Q: What is the target, and where does the binder sit?

A: It is a TetR/AcrR family transcriptional regulator from Streptomyces. The binder, a nanobody, is modelled against a mostly helical surface with an adjoining loop.

Q: The target sequence is: MLDAAAALLGEQGYEAATLKAIGERAGIPTASMYHYFADRHQVDAELLKQHLSELDTLIGAALDHPSAQTLPEAVDVMIDLHLDYFRRHPSCTELWFAGRHETLDELVRAFDEAQAERLWRHLVERGFIPAGTPLLPLLLAFEVGSRLFDIAFRRSPAGDDATIAEARRLVTAYLETYVSEGPGRRG

The starting nanobody is: QVQLVESGGGSVQAGGSLRLSCAASGSDFFILEMGWYRQAPGKQRELVAAIFRSGRAKYADFVKGRFTISRDNAKNTVYLQMNSLKPEDTAVYYCKAAVILRDKNPETADYWGQGTQVTVSS

Here is the predicted structure of the unmutated complex.
């Protein structure tokens, strides 16, 4: 059932993935679909939750690896993981950016806030920003990044490369104002 | 899982140039960082240059602008352009990739190539 919804979303876009169309694709009568889901919004939410869980796991794996040794490198990893995920999962991209209902917006917002706190904690633990740095800059960075990704995917199904490059520049420049000063740093 | 294949090594006179390539292949992985390390006889393996997926690069101090690392994300390939080569650059050059394996339980792993010999004669 959710595999059929993901396929329709990726192949035909958000508006095409009705409960009827999902049922037809899955070989499930429409009446039986309503036994499992009150409406398509409930299917959308369950599918998005699966995508969020997968992305959360990928982010965790990436942050555990020591390859990123500076704040800009950590930002690059976060942006590239999200970008790769959206490019590989058009159903997620459709739900995240084209979906227009409150439940999806609440799920995305809660996810972004959790990942902002996770990244903030990681940057503090690694000593890239001072321990006293408030969470708000990270929350704002994710808000800005989310808006620029929305623009990028509205400009191009694969996400406009120029817009992503500016998101990387803007987020990195903002967060670098909080970077810890060391003995050799003068700038 | 993931295989790294280096190419482009060989012998060259001091002052010459070589271009190394490393292609990553396999299934279900995401590259965090790729780079080049070298090991001369009797010495420890040392970083030469590394590059993130974003294009952000870092270089060892001994490179001093002589080498340039670049990447082609579509091909999962990294390149090392080596100019103004010196006899002390003689070593086996190894490609390294830090990746996320994207199976049911994603985890990170480091992979190494087999190495390619670079010999710079005086």
């Amino acid at each position: 059932m959710l595999d059929a919804a993901a396929a329709l979303l990726g192949e035909q876009g958000y508006e095409a993935a009705t409960l009827k169309a999902i049922g037809e694709r899955a070989g499930i009568p429409t009446a039986s679909m309503y036994h499992y889901f009150a409406d398509r919004h409930q299917v959308d939410a369950e599918l998005l939750k699966q995508h969020l869980s997968e992305l959360d796991t990928l982010i965790g794996a990436a942050l555990d690896h020591p390859s990123a040794q500076t704040l800009p490198e950590a930002v690059d990893v976060m942006i590239d993981l999200h970008l790769d995920y959206f490019r590989r999962h058009p159903s997620c991209t459709e739900l995240w950016f084209a979906g227009r209902h409150e439940t999806l917006d609440e799920l995305v917002r809660a996810f972004d806030e959790a990942q902002a706190e996770r990244l903030w904690r990681h940057l503090v633990e690694r000593g890239f920003i001072p321990a006293g740095t408030p969470l708000l800059p990270l929350l704002l960075a994710f808000e800005v990044g989310s808006r620029l990704f929305d623009i990028a995917f509205r400009r191009s199904p694969a996400g406009d490369d120029a817009t992503i490059a500016e998101a990387r520049r803007l987020v990195t420049a903002y967060l670098e104002t909080y970077v810890s000063e060391g003995p050799g740093r003068r700038g | 899982q993931v295989q790294l294949v280096e190419s482009g090594g060989g012998s060259v006179q001091a002052g010459g140039s070589l271009r190394l390539s490393c292609a990553a292949s396999g299934s279900d992985f995401f590259i965090l960082e790729m780079g080049w390390y070298r090991q001369a006889p009797g010495k420890q393996r040392e970083l030469v240059a590394a590059i993130f997926r974003s294009g952000r690069a870092k270089y060892a101090d001994f490179v001093k602008g002589r080498f340039t690392i670049s990447r082609d994300n579509a091909k999962n390939t990294v390149y090392l352009q080596m100019n103004s080569l010196k006899p002390e650059d003689t070593a086996v050059y190894y490609c390294k990739a830090a990746v996320i394996l994207r199976d049911k339980n994603p985890e990170t792993a480091d992979y190494w190539g087999q190495g390619t010999q670079v010999t710079v004669s005086s």

Which residues make up the site?

A: The target's helices present acidic E73, D76, D80 and D84, nonpolar L58, V77 and L81, and basic R88 and R168. Its loop adds H65, S67, A68 and Q69. Numbering is sequential along each chain, with no antibody scheme. Every structure and binding verdict here comes from computation, not experiment.

Q: Each trial swaps nanobody residues in the incumbent, the best design so far. What does R53S in CDR2 do?

A: The modelled interaction gets stronger. Arginine lies against the target's D80 without forming a salt bridge, whereas serine hydrogen-bonds to it. A short hydroxyl side chain seems to fit here better than a long, charged one. R53S is carried forward.

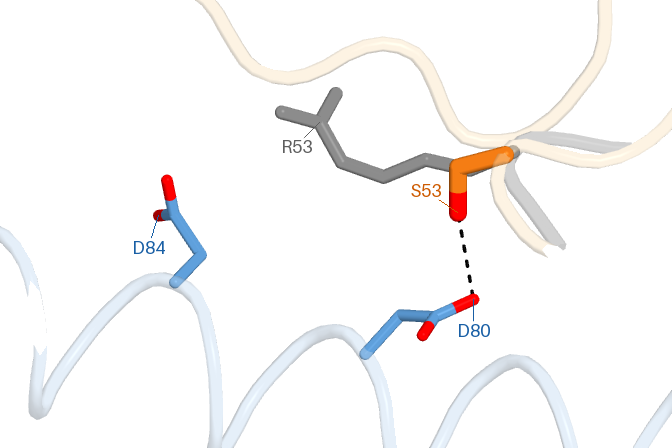
R53S near target D80 and D84, with the old side chain gray, the new one orange and target residues blue. In every panel, a dashed line is a polar contact in that particular model; a bond that most other predictions lack is treated as absent in the text.

Q: What about F30Y in CDR1 with R56N in CDR2?

A: That variant ranks far lower, with no reliable placement on the target. F30 rests against target D80, L81 and D84, while R56 touches P72 and forms a salt bridge with D76. Asparagine gives up that charge, and tyrosine's hydroxyl may crowd the ring's site; either could matter.

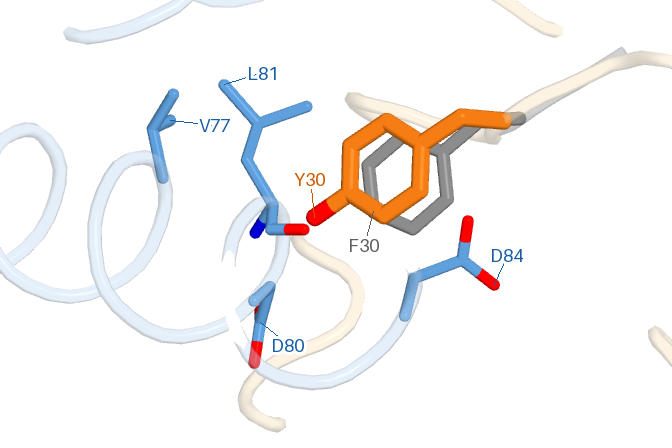
F30Y with target V77, D80, L81 and D84.

Q: And E33P in CDR1?

A: It is a poorer predicted binder. Glutamate and proline both touch the target's S67, so the contacts don't explain the drop.

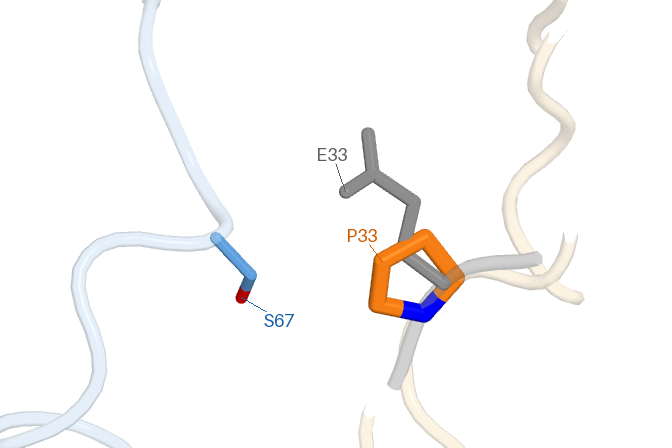
E33P beside target S67.

Q: How do S54T in CDR2 and R102K in CDR3 fare?

A: The modelled interaction gets much weaker, and the pose becomes uncertain. S54 hydrogen-bonds to target D76 and, through a backbone contact, to D80. R102 forms a salt bridge with D84. Both swaps preserve the general chemistry, so shape may matter: threonine adds a branch, and lysine lacks arginine's flat, multi-donor tip.

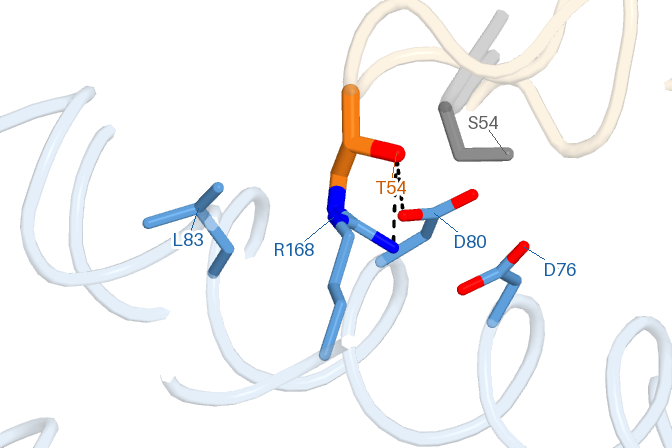
S54T among target D76, D80, L83 and R168.

Q: Suppose F52S in CDR2 comes with D110H in CDR3?

A: The design ranks far lower. F52 covers target S67, A68, E73 and V77, but serine only grazes D76. D110's hydrogen bond to target H65 also disappears. A new bond from binder T108 to the backbone of target A61 apparently cannot offset the losses.

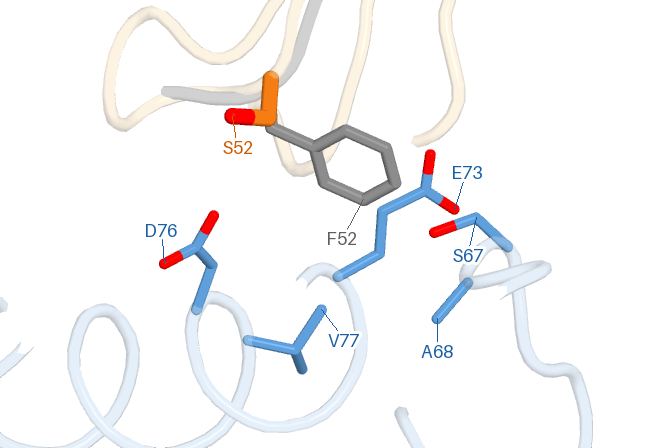
F52S with target S67, A68, E73, D76 and V77.

Q: What of F52R with P106L in CDR3?

A: The pair gives a poorer predicted binder. R52 gains a salt bridge with target D76 and a hydrogen bond to S67's backbone, but leaves A68 and V77. Binder S54 loses its bond to D80, and binder E33 now lies near the like-charged target E73. L106 touches target T57 and L58 just as proline does. Disruption around position 52 is a plausible cause, though untested alone.

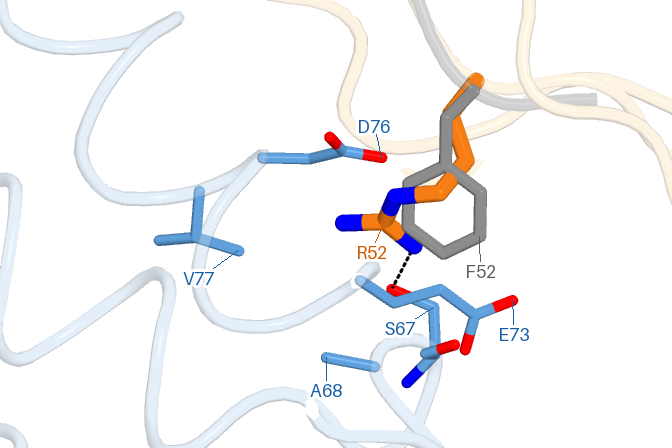
F52R with target S67, A68, E73, D76 and V77.

Q: What happens with E33T and R102L?

A: The ranking falls sharply, and no dependable pose emerges. Leucine cannot make R102's salt bridge with target D84, although it removes a positive charge near target R88. Threonine also changes the side chain facing target S67, so the cause stays open.

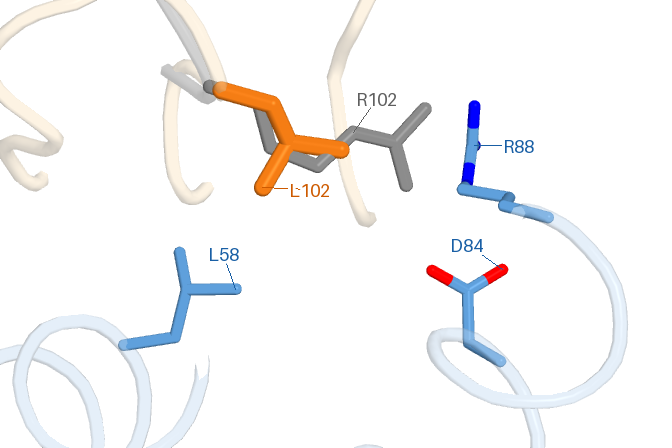
R102L near target L58, D84 and R88.

Q: And E33L with F52Y?

A: The modelled interaction gets weaker. L33 still touches target S67. Y52 stays against target E73 and V77 and adds hydrogen bonds to E73 and S67's backbone, but loses A68. Binder R102 also reaches target L58. The new bonds may not repay the cost of stripping water from polar groups, or the leucine may be responsible.

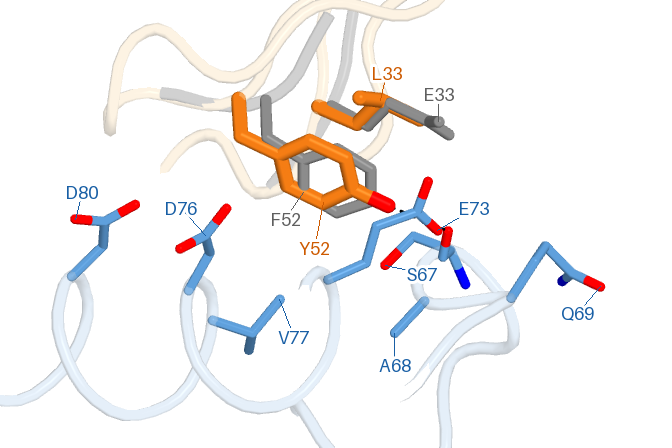
F52Y and E33L with target S67, A68, Q69, E73, D76, V77 and D80.

Q: What does A98V do in CDR3?

A: It ranks lower. Alanine only brushes target H65 and S67, whereas valine sits against both, and binder T108 gains a hydrogen bond to target A61's backbone. More contact brings no benefit here, perhaps because the branched side chain crowds the target's loop.

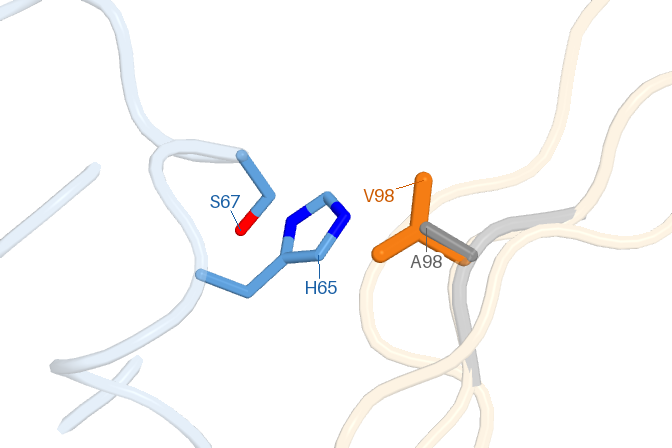
A98V beside target H65 and S67.

Q: How about F30R with T108S in CDR3?

A: This is a much poorer predicted binder, without a trustworthy pose. Arginine might seem suited to target D80 and D84, but it replaces a ring that also covers nonpolar L81. Serine removes a methyl group where T108 meets target A61 and H65. Either could cost useful packing.

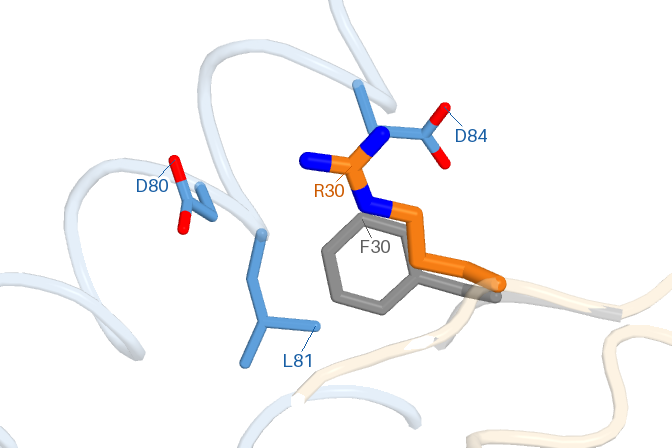
F30R with target D80, L81 and D84.

Q: And E33N alone?

A: It ranks far lower, and its placement is unreliable. E33's modest contact with target S67 doesn't account for so large an effect. The position may influence the shape of CDR1.

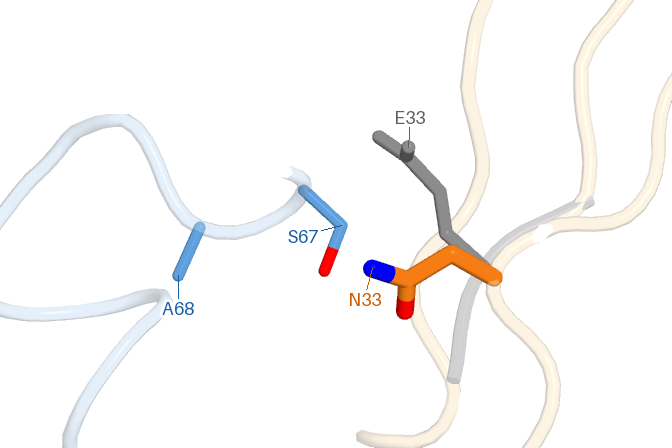
E33N near target S67 and A68, with the variant laid onto the earlier design's pose.

Q: What comes of K58R in CDR2?

A: The result is a better predicted binder. Lysine already forms a salt bridge with target E73 and a hydrogen bond to S67's backbone. Arginine keeps both and also lies against Q69, so its broader tip probably adds contact at little cost. The incumbent now carries R53S and K58R.

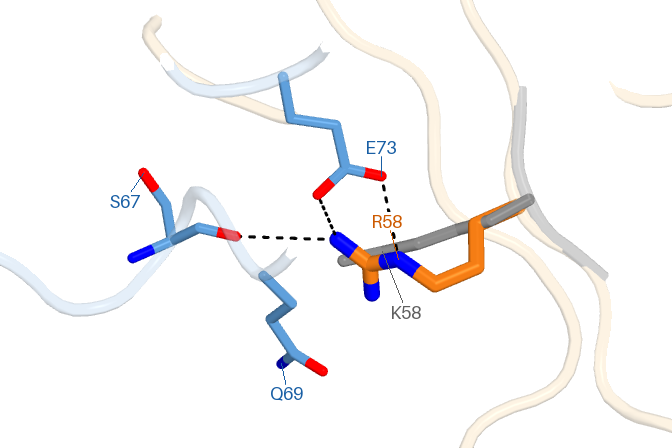
K58R with target S67, Q69 and E73.

Q: What about S53D and S54N together in CDR2?

A: The modelled interaction gets far weaker, with no convincing pose. The two serines hydrogen-bond to target D80 and D76. Aspartate would put a negative charge beside D80, and asparagine needs more room than serine. Repulsion and crowding are both plausible.

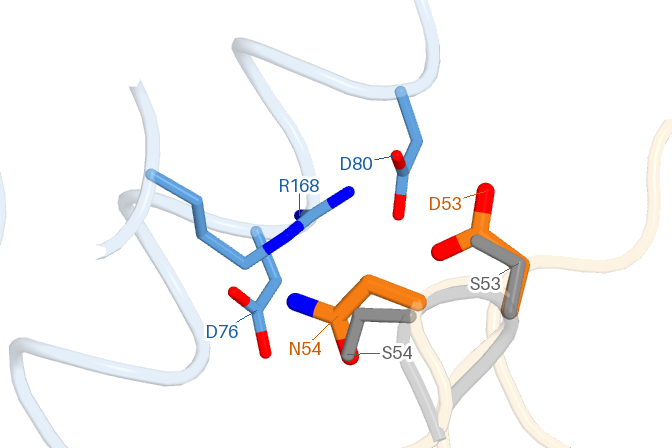
S53D and S54N near target D76, D80 and R168, with the variant laid onto the earlier design's pose.

Q: And E33P with K104G in CDR3?

A: This combination ranks higher and becomes the incumbent. P33 touches target S67 as glutamate does, and neither residue at 104 makes a lasting contact, so the contacts offer no explanation. Glycine may let CDR3 bend more comfortably. However, E33P alone ranks lower before K58R is present, and K104G is never tried alone, so neither swap can take the credit.

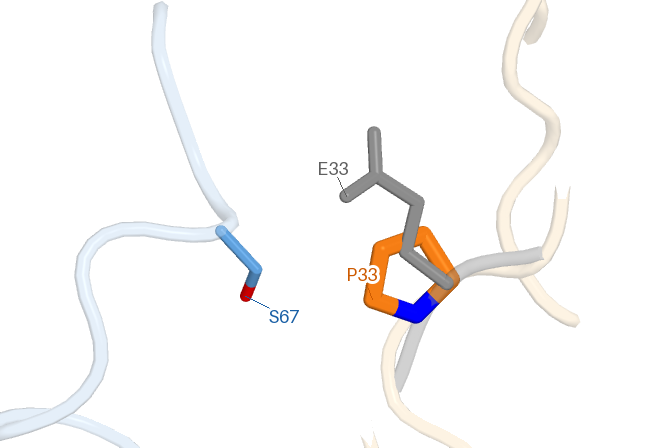
E33P beside target S67.

Q: What does S54A do?

A: The modelled interaction gets weaker. Alanine still touches target D76 and R168, but the hydrogen bond to D76 goes, as does the backbone bond with D80. This single swap suggests that serine's hydroxyl both engages the acid and helps position CDR2.

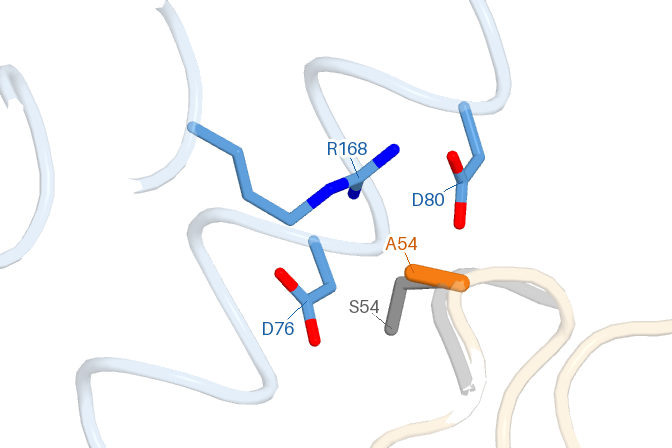
S54A with target D76, D80 and R168.

Q: How do R102P and T108S fare?

A: They make a far poorer predicted binder. Proline loses R102's salt bridge with target D84 and its contacts with L58 and R88, while S108 only skims A61 and H65. Binder R56 also packs less against target D76. Binder F29 gains a backbone hydrogen bond with target R88, and binder I100 reaches A61, but these seem too little to compensate.

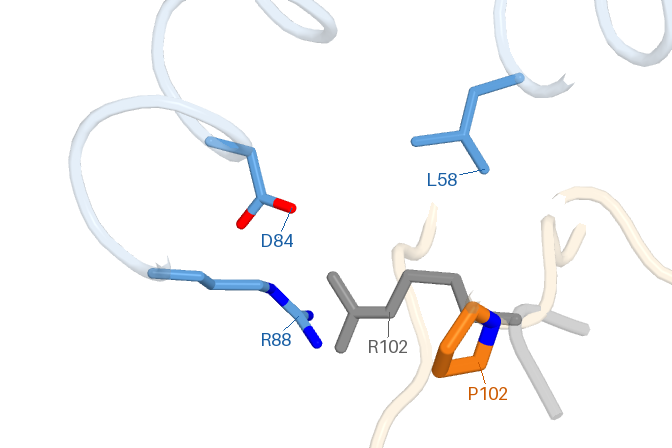
R102P near target L58, D84 and R88.

Q: Which design comes out best overall?

A: The one carrying E33P, R53S, K58R and K104G. It ranks far higher than the start, and its interface is predicted with confidence.

Its sequence is: QVQLVESGGGSVQAGGSLRLSCAASGSDFFILPMGWYRQAPGKQRELVAAIFSSGRARYADFVKGRFTISRDNAKNTVYLQMNSLKPEDTAVYYCKAAVILRDGNPETADYWGQGTQVTVSS

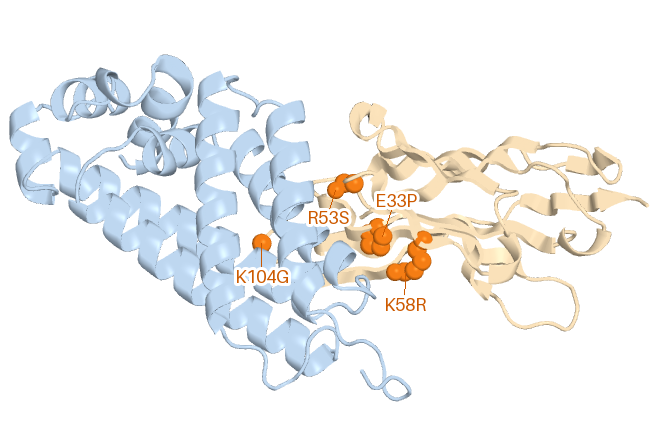
The final complex, with the target pale blue, the binder pale orange and side chains that differ from the start as orange spheres.

Q: So what does this target want from a binder?

A: The predictions favor well-fitted hydrogen-bond donors for its acids. That means serines at binder positions 53 and 54 for target D80 and D76, and arginines at 56, 58 and 102 for D76, E73 and D84. Single swaps support 53, 54 and 58 most directly.

They also favor keeping phenylalanines at binder positions 30 and 52, over target L81 and V77, with T108 and D110 against target H65, though these are only changed in pairs. Binder L32, I100 and P106 supply further nonpolar contact, and position 98 does better with alanine than valine.

The predictions argue against removing the hydroxyl at 54, placing asparagine at 33 and, less certainly, putting an acid beside target D80 or trading the phenylalanines for more polar side chains. Proline at 33 is favored only in the company of R58 and G104.